# Shaping a nanobody against the Bdellovibrio protease spb1

A glutamine sits on a strand of spb1, a serine protease from Bdellovibrio, offering an amide that can both donate and accept hydrogen bonds. Around it lie the lysines, leucines and aspartate that our nanobody faces. Nobody has measured binding here: every structure and outcome comes from computer prediction.

The target, possibly one domain of the protein: MKVLLLLISIGAFLGCARPDYISAQEWQRLNGNPLPANTCTGEFKALGICARLQWTKTPNSTEAQEFLLELQGDTSLFDDISIILWMPSMGHGSAPVKIEKLSATQYRITNVYFIMPGDWDVRMSLKKSGQTLDQLFIPLMVP

The starting nanobody: DVQLQASGGGSVQAGGSLRLSCVASQNLSDDVLMGWYRQVPGSQRERVALIINTITIYAGSVEGRFTISRDNAKNSIYLQMNNLKPEDSAVYYCRAYVGEDYWGQGTQVTVSS

A model of the two together, with the target as the first chain:
Amino acid sequence: MKVLLLLISIGAFLGCARPDYISAQEWQRLNGNPLPANTCTGEFKALGICARLQWTKTPNSTEAQEFLLELQGDTSLFDDISIILWMPSMGHGSAPVKIEKLSATQYRITNVYFIMPGDWDVRMSLKKSGQTLDQLFIPLMVP
Amino acid sequence: DVQLQASGGGSVQAGGSLRLSCVASQNLSDDVLMGWYRQVPGSQRERVALIINTITIYAGSVEGRFTISRDNAKNSIYLQMNNLKPEDSAVYYCRAYVGEDYWGQGTQVTVSS
Repeated sequence: MKVLLLLISIGAFLGCARPDYISAQEWQRLNGNPLPANTCTGEFKALGICARLQWTKTPNSTEAQEFLLELQGDTSLFDDISIILWMPSMGHGSAPVKIEKLSATQYRITNVYFIMPGDWDVRMSLKKSGQTLDQLFIPLMVP
Repeated sequence: DVQLQASGGGSVQAGGSLRLSCVASQNLSDDVLMGWYRQVPGSQRERVALIINTITIYAGSVEGRFTISRDNAKNSIYLQMNNLKPEDSAVYYCRAYVGEDYWGQGTQVTVSS
């Protein structure tokens, strides 16, 4: 009788496993394009919503990462968000990211894997009832 | 290049109604976000109503009193304003967002008490 090895952790992760996030300023300095401190990483211009991305590690093509997405503005205007990783010069994306809503203004984005070095976009869409209301593309250089 | 022409403003007494119209210079598809904004001198322009496809969104201060609508056959959006209050007095601007902003020149609404 083959005992099914349930390697399934009944891992109720009690407590807060918090990744160390780097500031948007540190992230941008490491990419060689400094921005003023406490500014938005980008703006959803149709709805006037500021997006700030804070990463756990400098974005790279060797391992999966994650970032905290913080939104400033009227977040009641949308009910869903989609995020993809895209290489415009190559015309392809990467594996789907995972999106965890933490609050009305904060999301944790995991499984962020840039499968090769180069120019990437983090492409974000704000949606309501399945329809796209606004889009924001954050370009970045991934070593 | 998109041009927007807003009209229908005027003076009314509190409790009255007005209907604003905005005509686009070309046919814009339903998935183009359009809307109405208003501005009082010395203040920032504020969002009043948005429309995209079948979705409408209203500022809390006007919900239940104002209705935005679209008539694609006339390349137009409208704002029906009912139960007007003195605080609704402003210049009203229509907007279309097509990768960038396009604004009408505005129409004055004045509500007297």

Numbering runs sequentially along each chain, without an antibody scheme. In the starting model, the binder's CDR2 lies against the target's Lys128, Gln131 and Leu133, while CDR3 meets the target loop carrying Lys45 and Ala46. The binder's framework residue Arg47 forms a salt bridge with target Asp74 and rests on Leu77. All mutations are in the binder, and each round is compared with the parent, the best design so far.

1. What does Leu33Arg do in CDR1? Result: it is predicted to be very harmful. Leu33 only grazes the target's Leu47 and Leu133, yet with arginine the nanobody has no reliable placement. A long, charged side chain probably suits these greasy neighbors poorly.

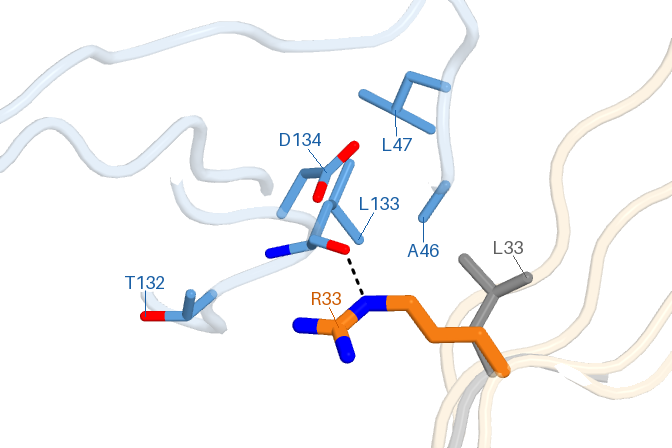
Leu33Arg near target Leu47 and Leu133, with the old side chain gray, the new one orange and the target blue. Each close-up shows one of several predicted models, with close polar atoms joined by dashes; the description keeps to bonds found in a majority of the models.

2. How does Asn53Ser fare with Arg95Trp? Result: the pair is predicted to do great harm. In the parent, Asn53 hydrogen-bonds to target Gln131, and Arg95 to the backbone of Lys45 and Ala46. Tryptophan cannot reproduce arginine's fan of donors, but with no dependable model of the complex, either mutation could be responsible.

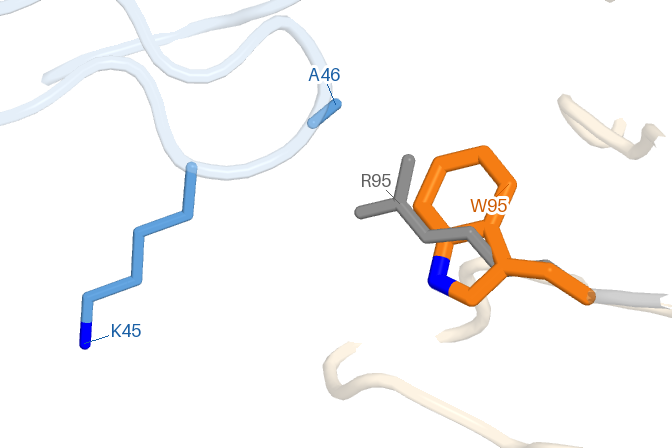
Arg95Trp overlaid on the parent's pose, beside target Lys45 and Ala46.

3. What about Leu33Trp with Ile52Ser? Result: strongly harmful, by prediction. Ile52 normally rests against target Leu133, and serine gives up that hydrophobic surface just as tryptophan adds bulk nearby. No convincing arrangement emerges, and the two effects cannot be separated.

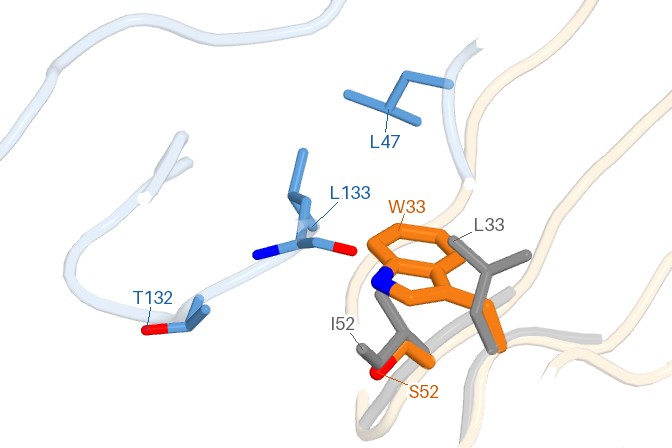
Leu33Trp and Ile52Ser overlaid on the parent's pose, near target Leu47 and Leu133.

4. Does Leu33Ile make a difference? Result: it is predicted to be harmful, though less so than arginine. Isoleucine matches leucine in size and greasiness but branches closer to the backbone, and the placement becomes uncertain. Leu33's faint target contacts do not explain this; its shape may help support the neighboring loops.

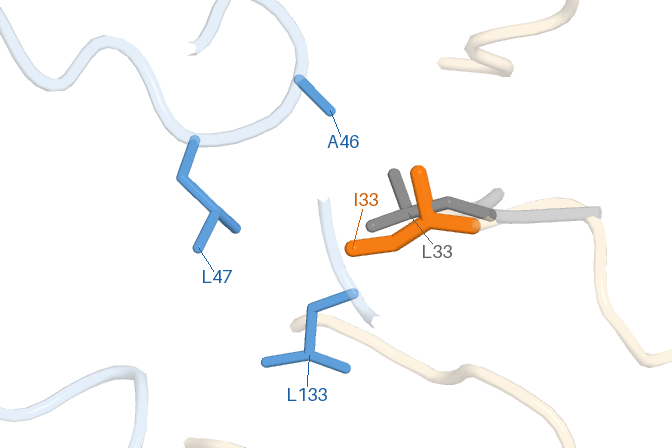
Leu33Ile beside target Ala46, Leu47 and Leu133.

5. What happens with Tyr97Thr in CDR3? Result: the prediction is severe harm. The tyrosine lies against target Lys45 and Ala46, and the variant finds no trustworthy fit. Threonine is probably too short to replace a broad ring against this loop.

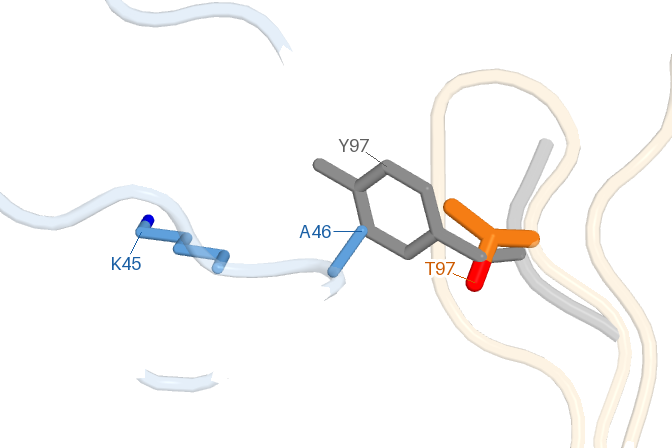
Tyr97Thr overlaid on the parent's pose, beside target Lys45 and Ala46.

6. How is Asn53Arg received? Result: it is predicted to be harmless, with no real gain. Arginine keeps the hydrogen bond and packing with target Gln131 and also bonds to the backbone of Thr132. The position evidently has room for a long side chain, but the added bond does not displace the parent.

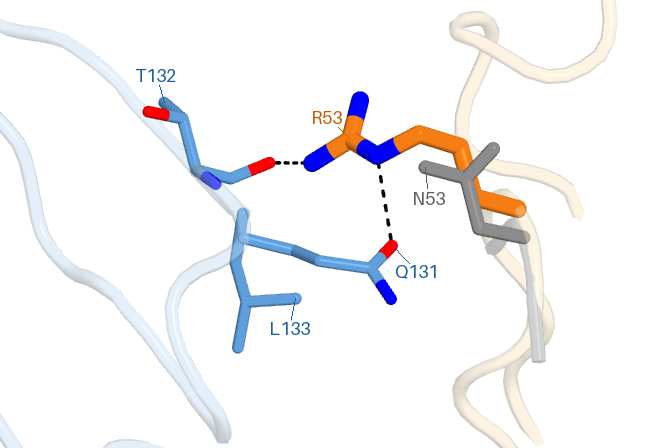
Asn53Arg beside target Gln131, Thr132 and Leu133.

7. What comes of Ile55Ala with Tyr97Phe? Result: together they are predicted to be harmful. Ile55 spans target Lys128 and Gln131, whereas alanine reaches only Gln131. Phe97 keeps the ring's contacts with Lys45 and Ala46, and the binder's Ile57 newly touches Leu133. The lost packing on Lys128 is the likelier cost, though this round cannot show that alone.

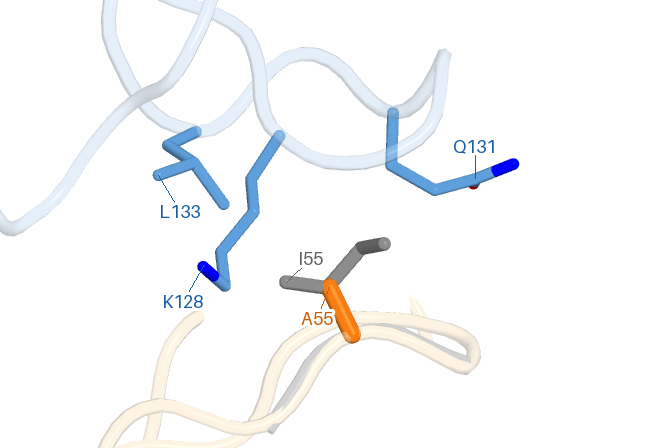
Ile55Ala near target Lys128, Gln131 and Leu133, with the old binder overlaid on the new pose.

8. Where do Ile57Val and Tyr97Met lead? Result: they are predicted to be highly harmful, leaving no credible complex. Valine shortens a side chain that leans on target Lys128, while methionine swaps the flat ring at Lys45 and Ala46 for a flexible chain. Either could weaken the packing.

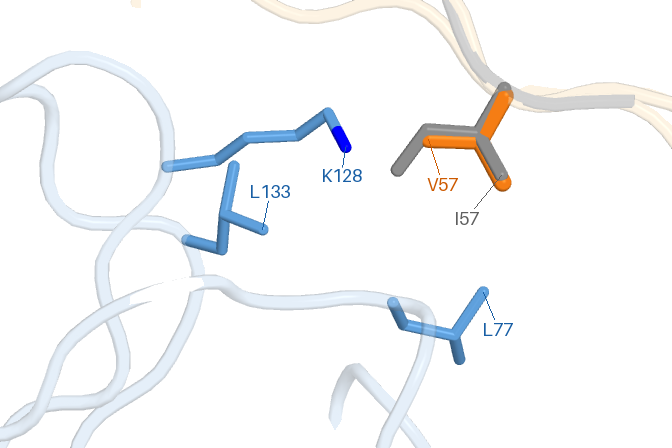
Ile57Val overlaid on the parent's pose, near target Leu77, Lys128 and Leu133.

9. What does Thr54Pro do to CDR2? Result: great harm is predicted. Thr54 hydrogen-bonds to target Gln131, and with proline the binder has no settled position. Proline lacks both a hydroxyl and a backbone NH, and it may also distort the loop.

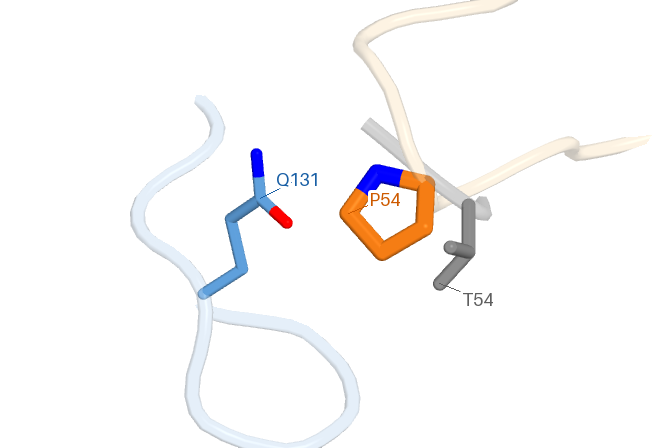
Thr54Pro beside target Gln131.

10. And Asn53Pro, one residue earlier? Result: this is also predicted to be very harmful, with no reliable placement. Asparagine and arginine both bond to target Gln131 from here. Proline cannot, and its ring may lock the backbone into an unsuitable shape.

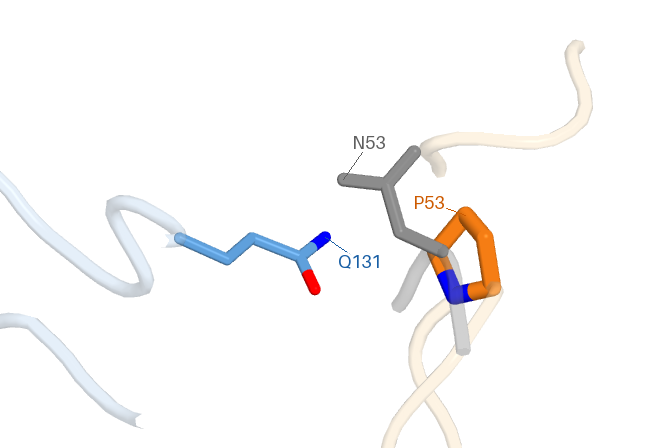
Asn53Pro beside target Gln131.

11. What does Tyr97Phe do by itself? Result: it is predicted to be helpful, and this design becomes the parent. Both rings lie against target Lys45 and Ala46, so the contacts do not explain the gain; perhaps the hydroxyl is awkward to accommodate. The result also points to Ile55Ala as the liability in round 7.

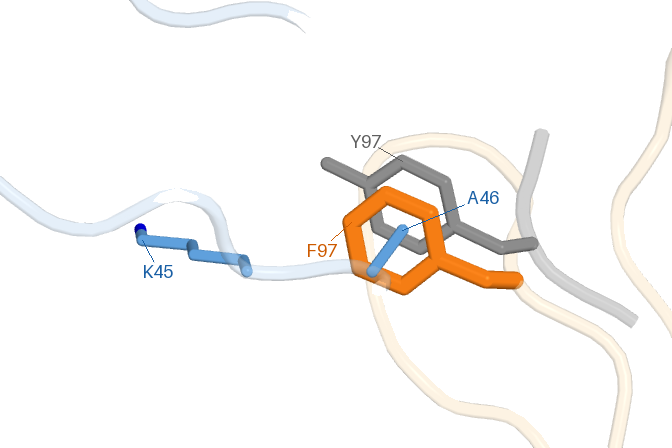
Tyr97Phe against target Lys45 and Ala46.

12. How does the new parent take Leu33Glu? Result: the mutation is predicted to be severely harmful. Leu33 brushes target Ala46, Leu47 and Leu133, and glutamate leaves the placement unresolved. Both charges have now fared badly here, and even isoleucine costs something, suggesting that shape matters along with hydrophobicity.

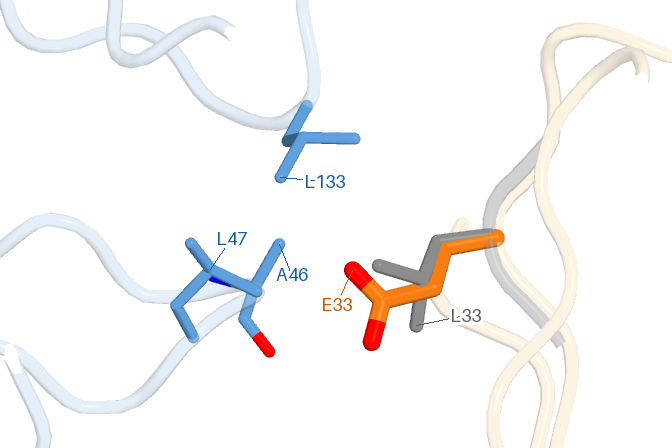
Leu33Glu overlaid on the parent's pose, near target Ala46, Leu47 and Leu133.

13. What follows from Ile57Trp with Arg95Tyr? Result: a strongly harmful prediction. Large rings replace both the isoleucine on target Lys128 and the arginine that bonds to the Lys45 and Ala46 backbone. Crowding or lost hydrogen bonds could be at fault, but there is no dependable structure to decide between them.

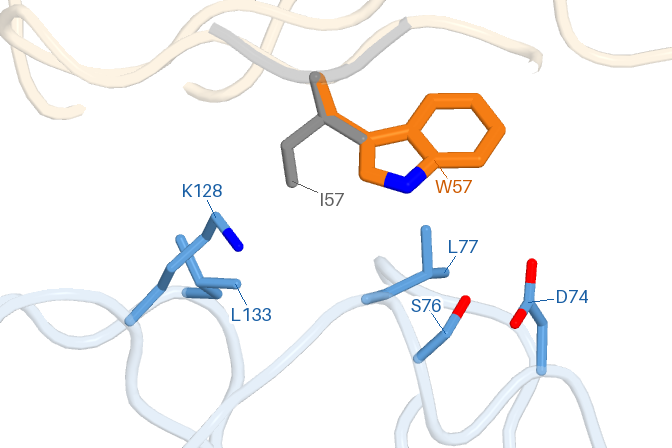
Ile57Trp overlaid on the parent's pose, near target Asp74, Leu77 and Lys128.

14. How do Asn53Gly and Ile55Val work together? Result: they are predicted to be helpful, and both pass into the new parent. Since round 11, Asn53 only skims target Gln131, as does glycine. Valine keeps isoleucine's packing on Lys128 and Gln131 but lets go of Leu133, while the binder's Ile52 gains contact with Gln131. The trimmed loop may settle more comfortably, though neither mutation can claim sole credit.

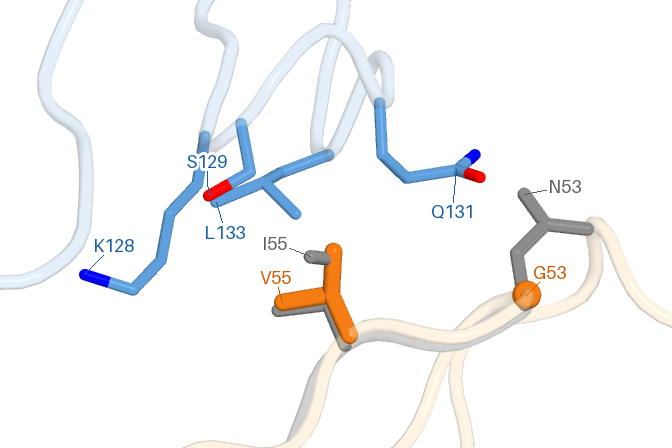
Asn53Gly and Ile55Val near target Lys128, Gln131 and Leu133.

15. Does Leu50Ile matter? Result: it is predicted to be harmless, and the parent stays. Either side chain makes only glancing contact with target Leu47, so this CDR2 position seems to tolerate the altered branching. The binder's Arg95 gains packing on Ala46 without an overall benefit.

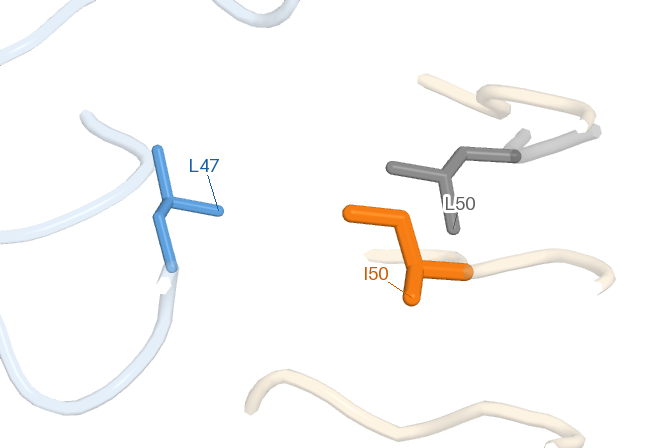
Leu50Ile beside target Leu47.

16. What is the effect of Asp30Leu with Gly53Asn? Result: the combination is predicted to be harmful. Position 30 has no lasting target contact with either side chain. Asn53 bonds to and presses against target Gln131, but the binder's Ile52 loses its own contact there, possibly a poor trade.

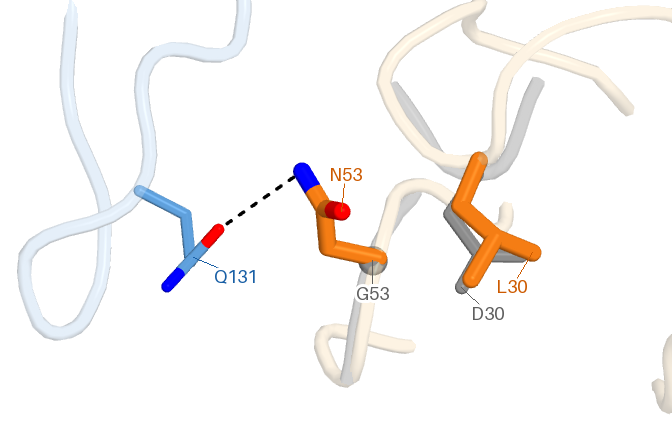
Gly53Asn, from the variant that also carries Asp30Leu, with target Gln131.

17. How does Val55Asn play out? Result: it is predicted to be very harmful. Asparagine still touches target Lys128 and hydrogen-bonds to its backbone and to Gln131, while the binder's Arg95 gains packing on Ala46. Valine's nonpolar fit against the stems of Lys128 and Gln131 seems more valuable, perhaps because an amide must shed water to sit there.

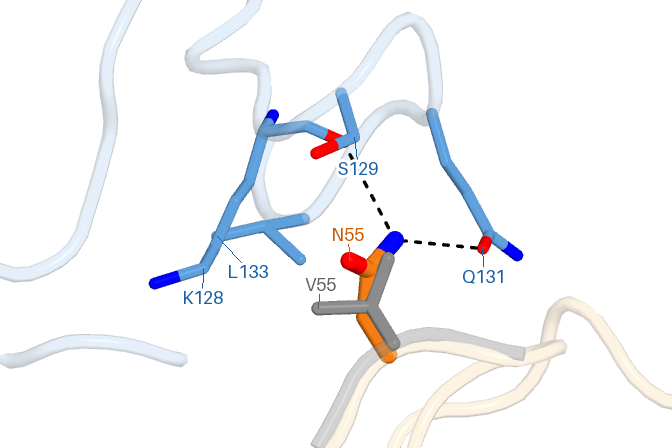
Val55Asn near target Lys128, Ser129 and Gln131.

18. What about Asp30Ala with Gly53Asn? Result: harmful, the prediction says. Position 30 again makes no consistent contact, and Asn53 again bonds to target Gln131. The shared outcome with round 16 casts suspicion on asparagine, but both variants also remove Asp30, so an indirect role for that residue remains possible.

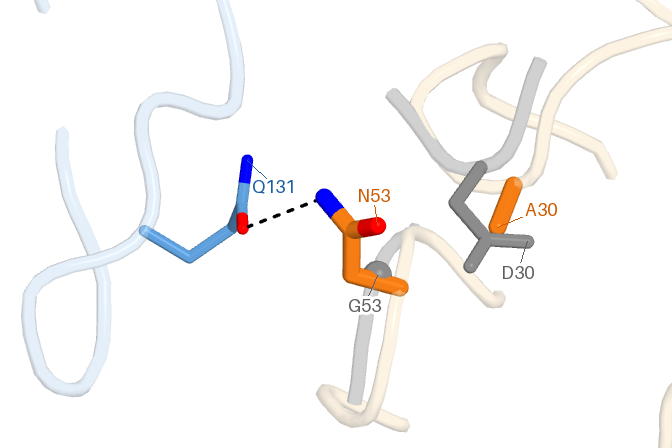
Gly53Asn, from the variant that also carries Asp30Ala, with target Gln131.

The best design is the one from round 14, carrying Asn53Gly, Ile55Val and Tyr97Phe. It is predicted to be a large improvement on the start, with moderate confidence in the modelled interface.

Its sequence: DVQLQASGGGSVQAGGSLRLSCVASQNLSDDVLMGWYRQVPGSQRERVALIIGTVTIYAGSVEGRFTISRDNAKNSIYLQMNNLKPEDSAVYYCRAFVGEDYWGQGTQVTVSS

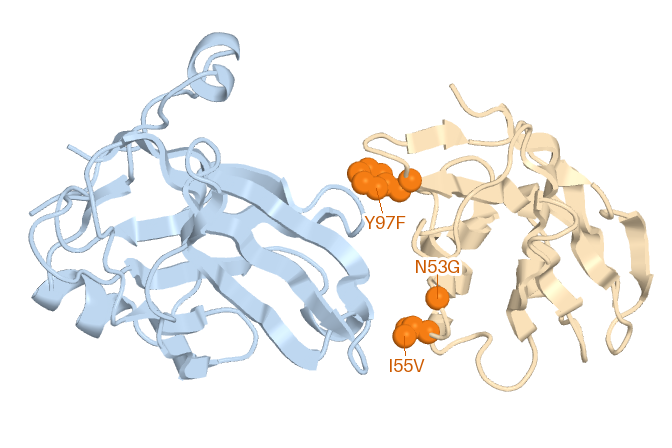
The final complex, with the target pale blue, the binder pale orange and the side chains that differ from the start as orange spheres.

So what does this target want? Along its strand, the predictions favor branched hydrophobic side chains from the binder: Ile52 on Gln131 and Leu133, Val55 on Lys128 and Gln131, and Ile57 on Lys128. Glycine at 53 does well alongside Val55. At the target's Lys45 and Ala46 loop, they favor an aromatic ring at 97, phenylalanine over tyrosine. Arg95 bonds to the Ala46 backbone, and the binder's Arg47 pairs with Asp74 and rests on Leu77. Arg47 is never varied, and positions 52, 57 and 95 change only in double mutants, so their individual requirements are less certain.

The predictions also favor keeping Leu33, despite its light contact, and argue against charge there, proline at 53 or 54, alanine or asparagine at 55, and threonine at 97. On this surface, they reward well-fitted nonpolar packing more than added hydrogen bonds.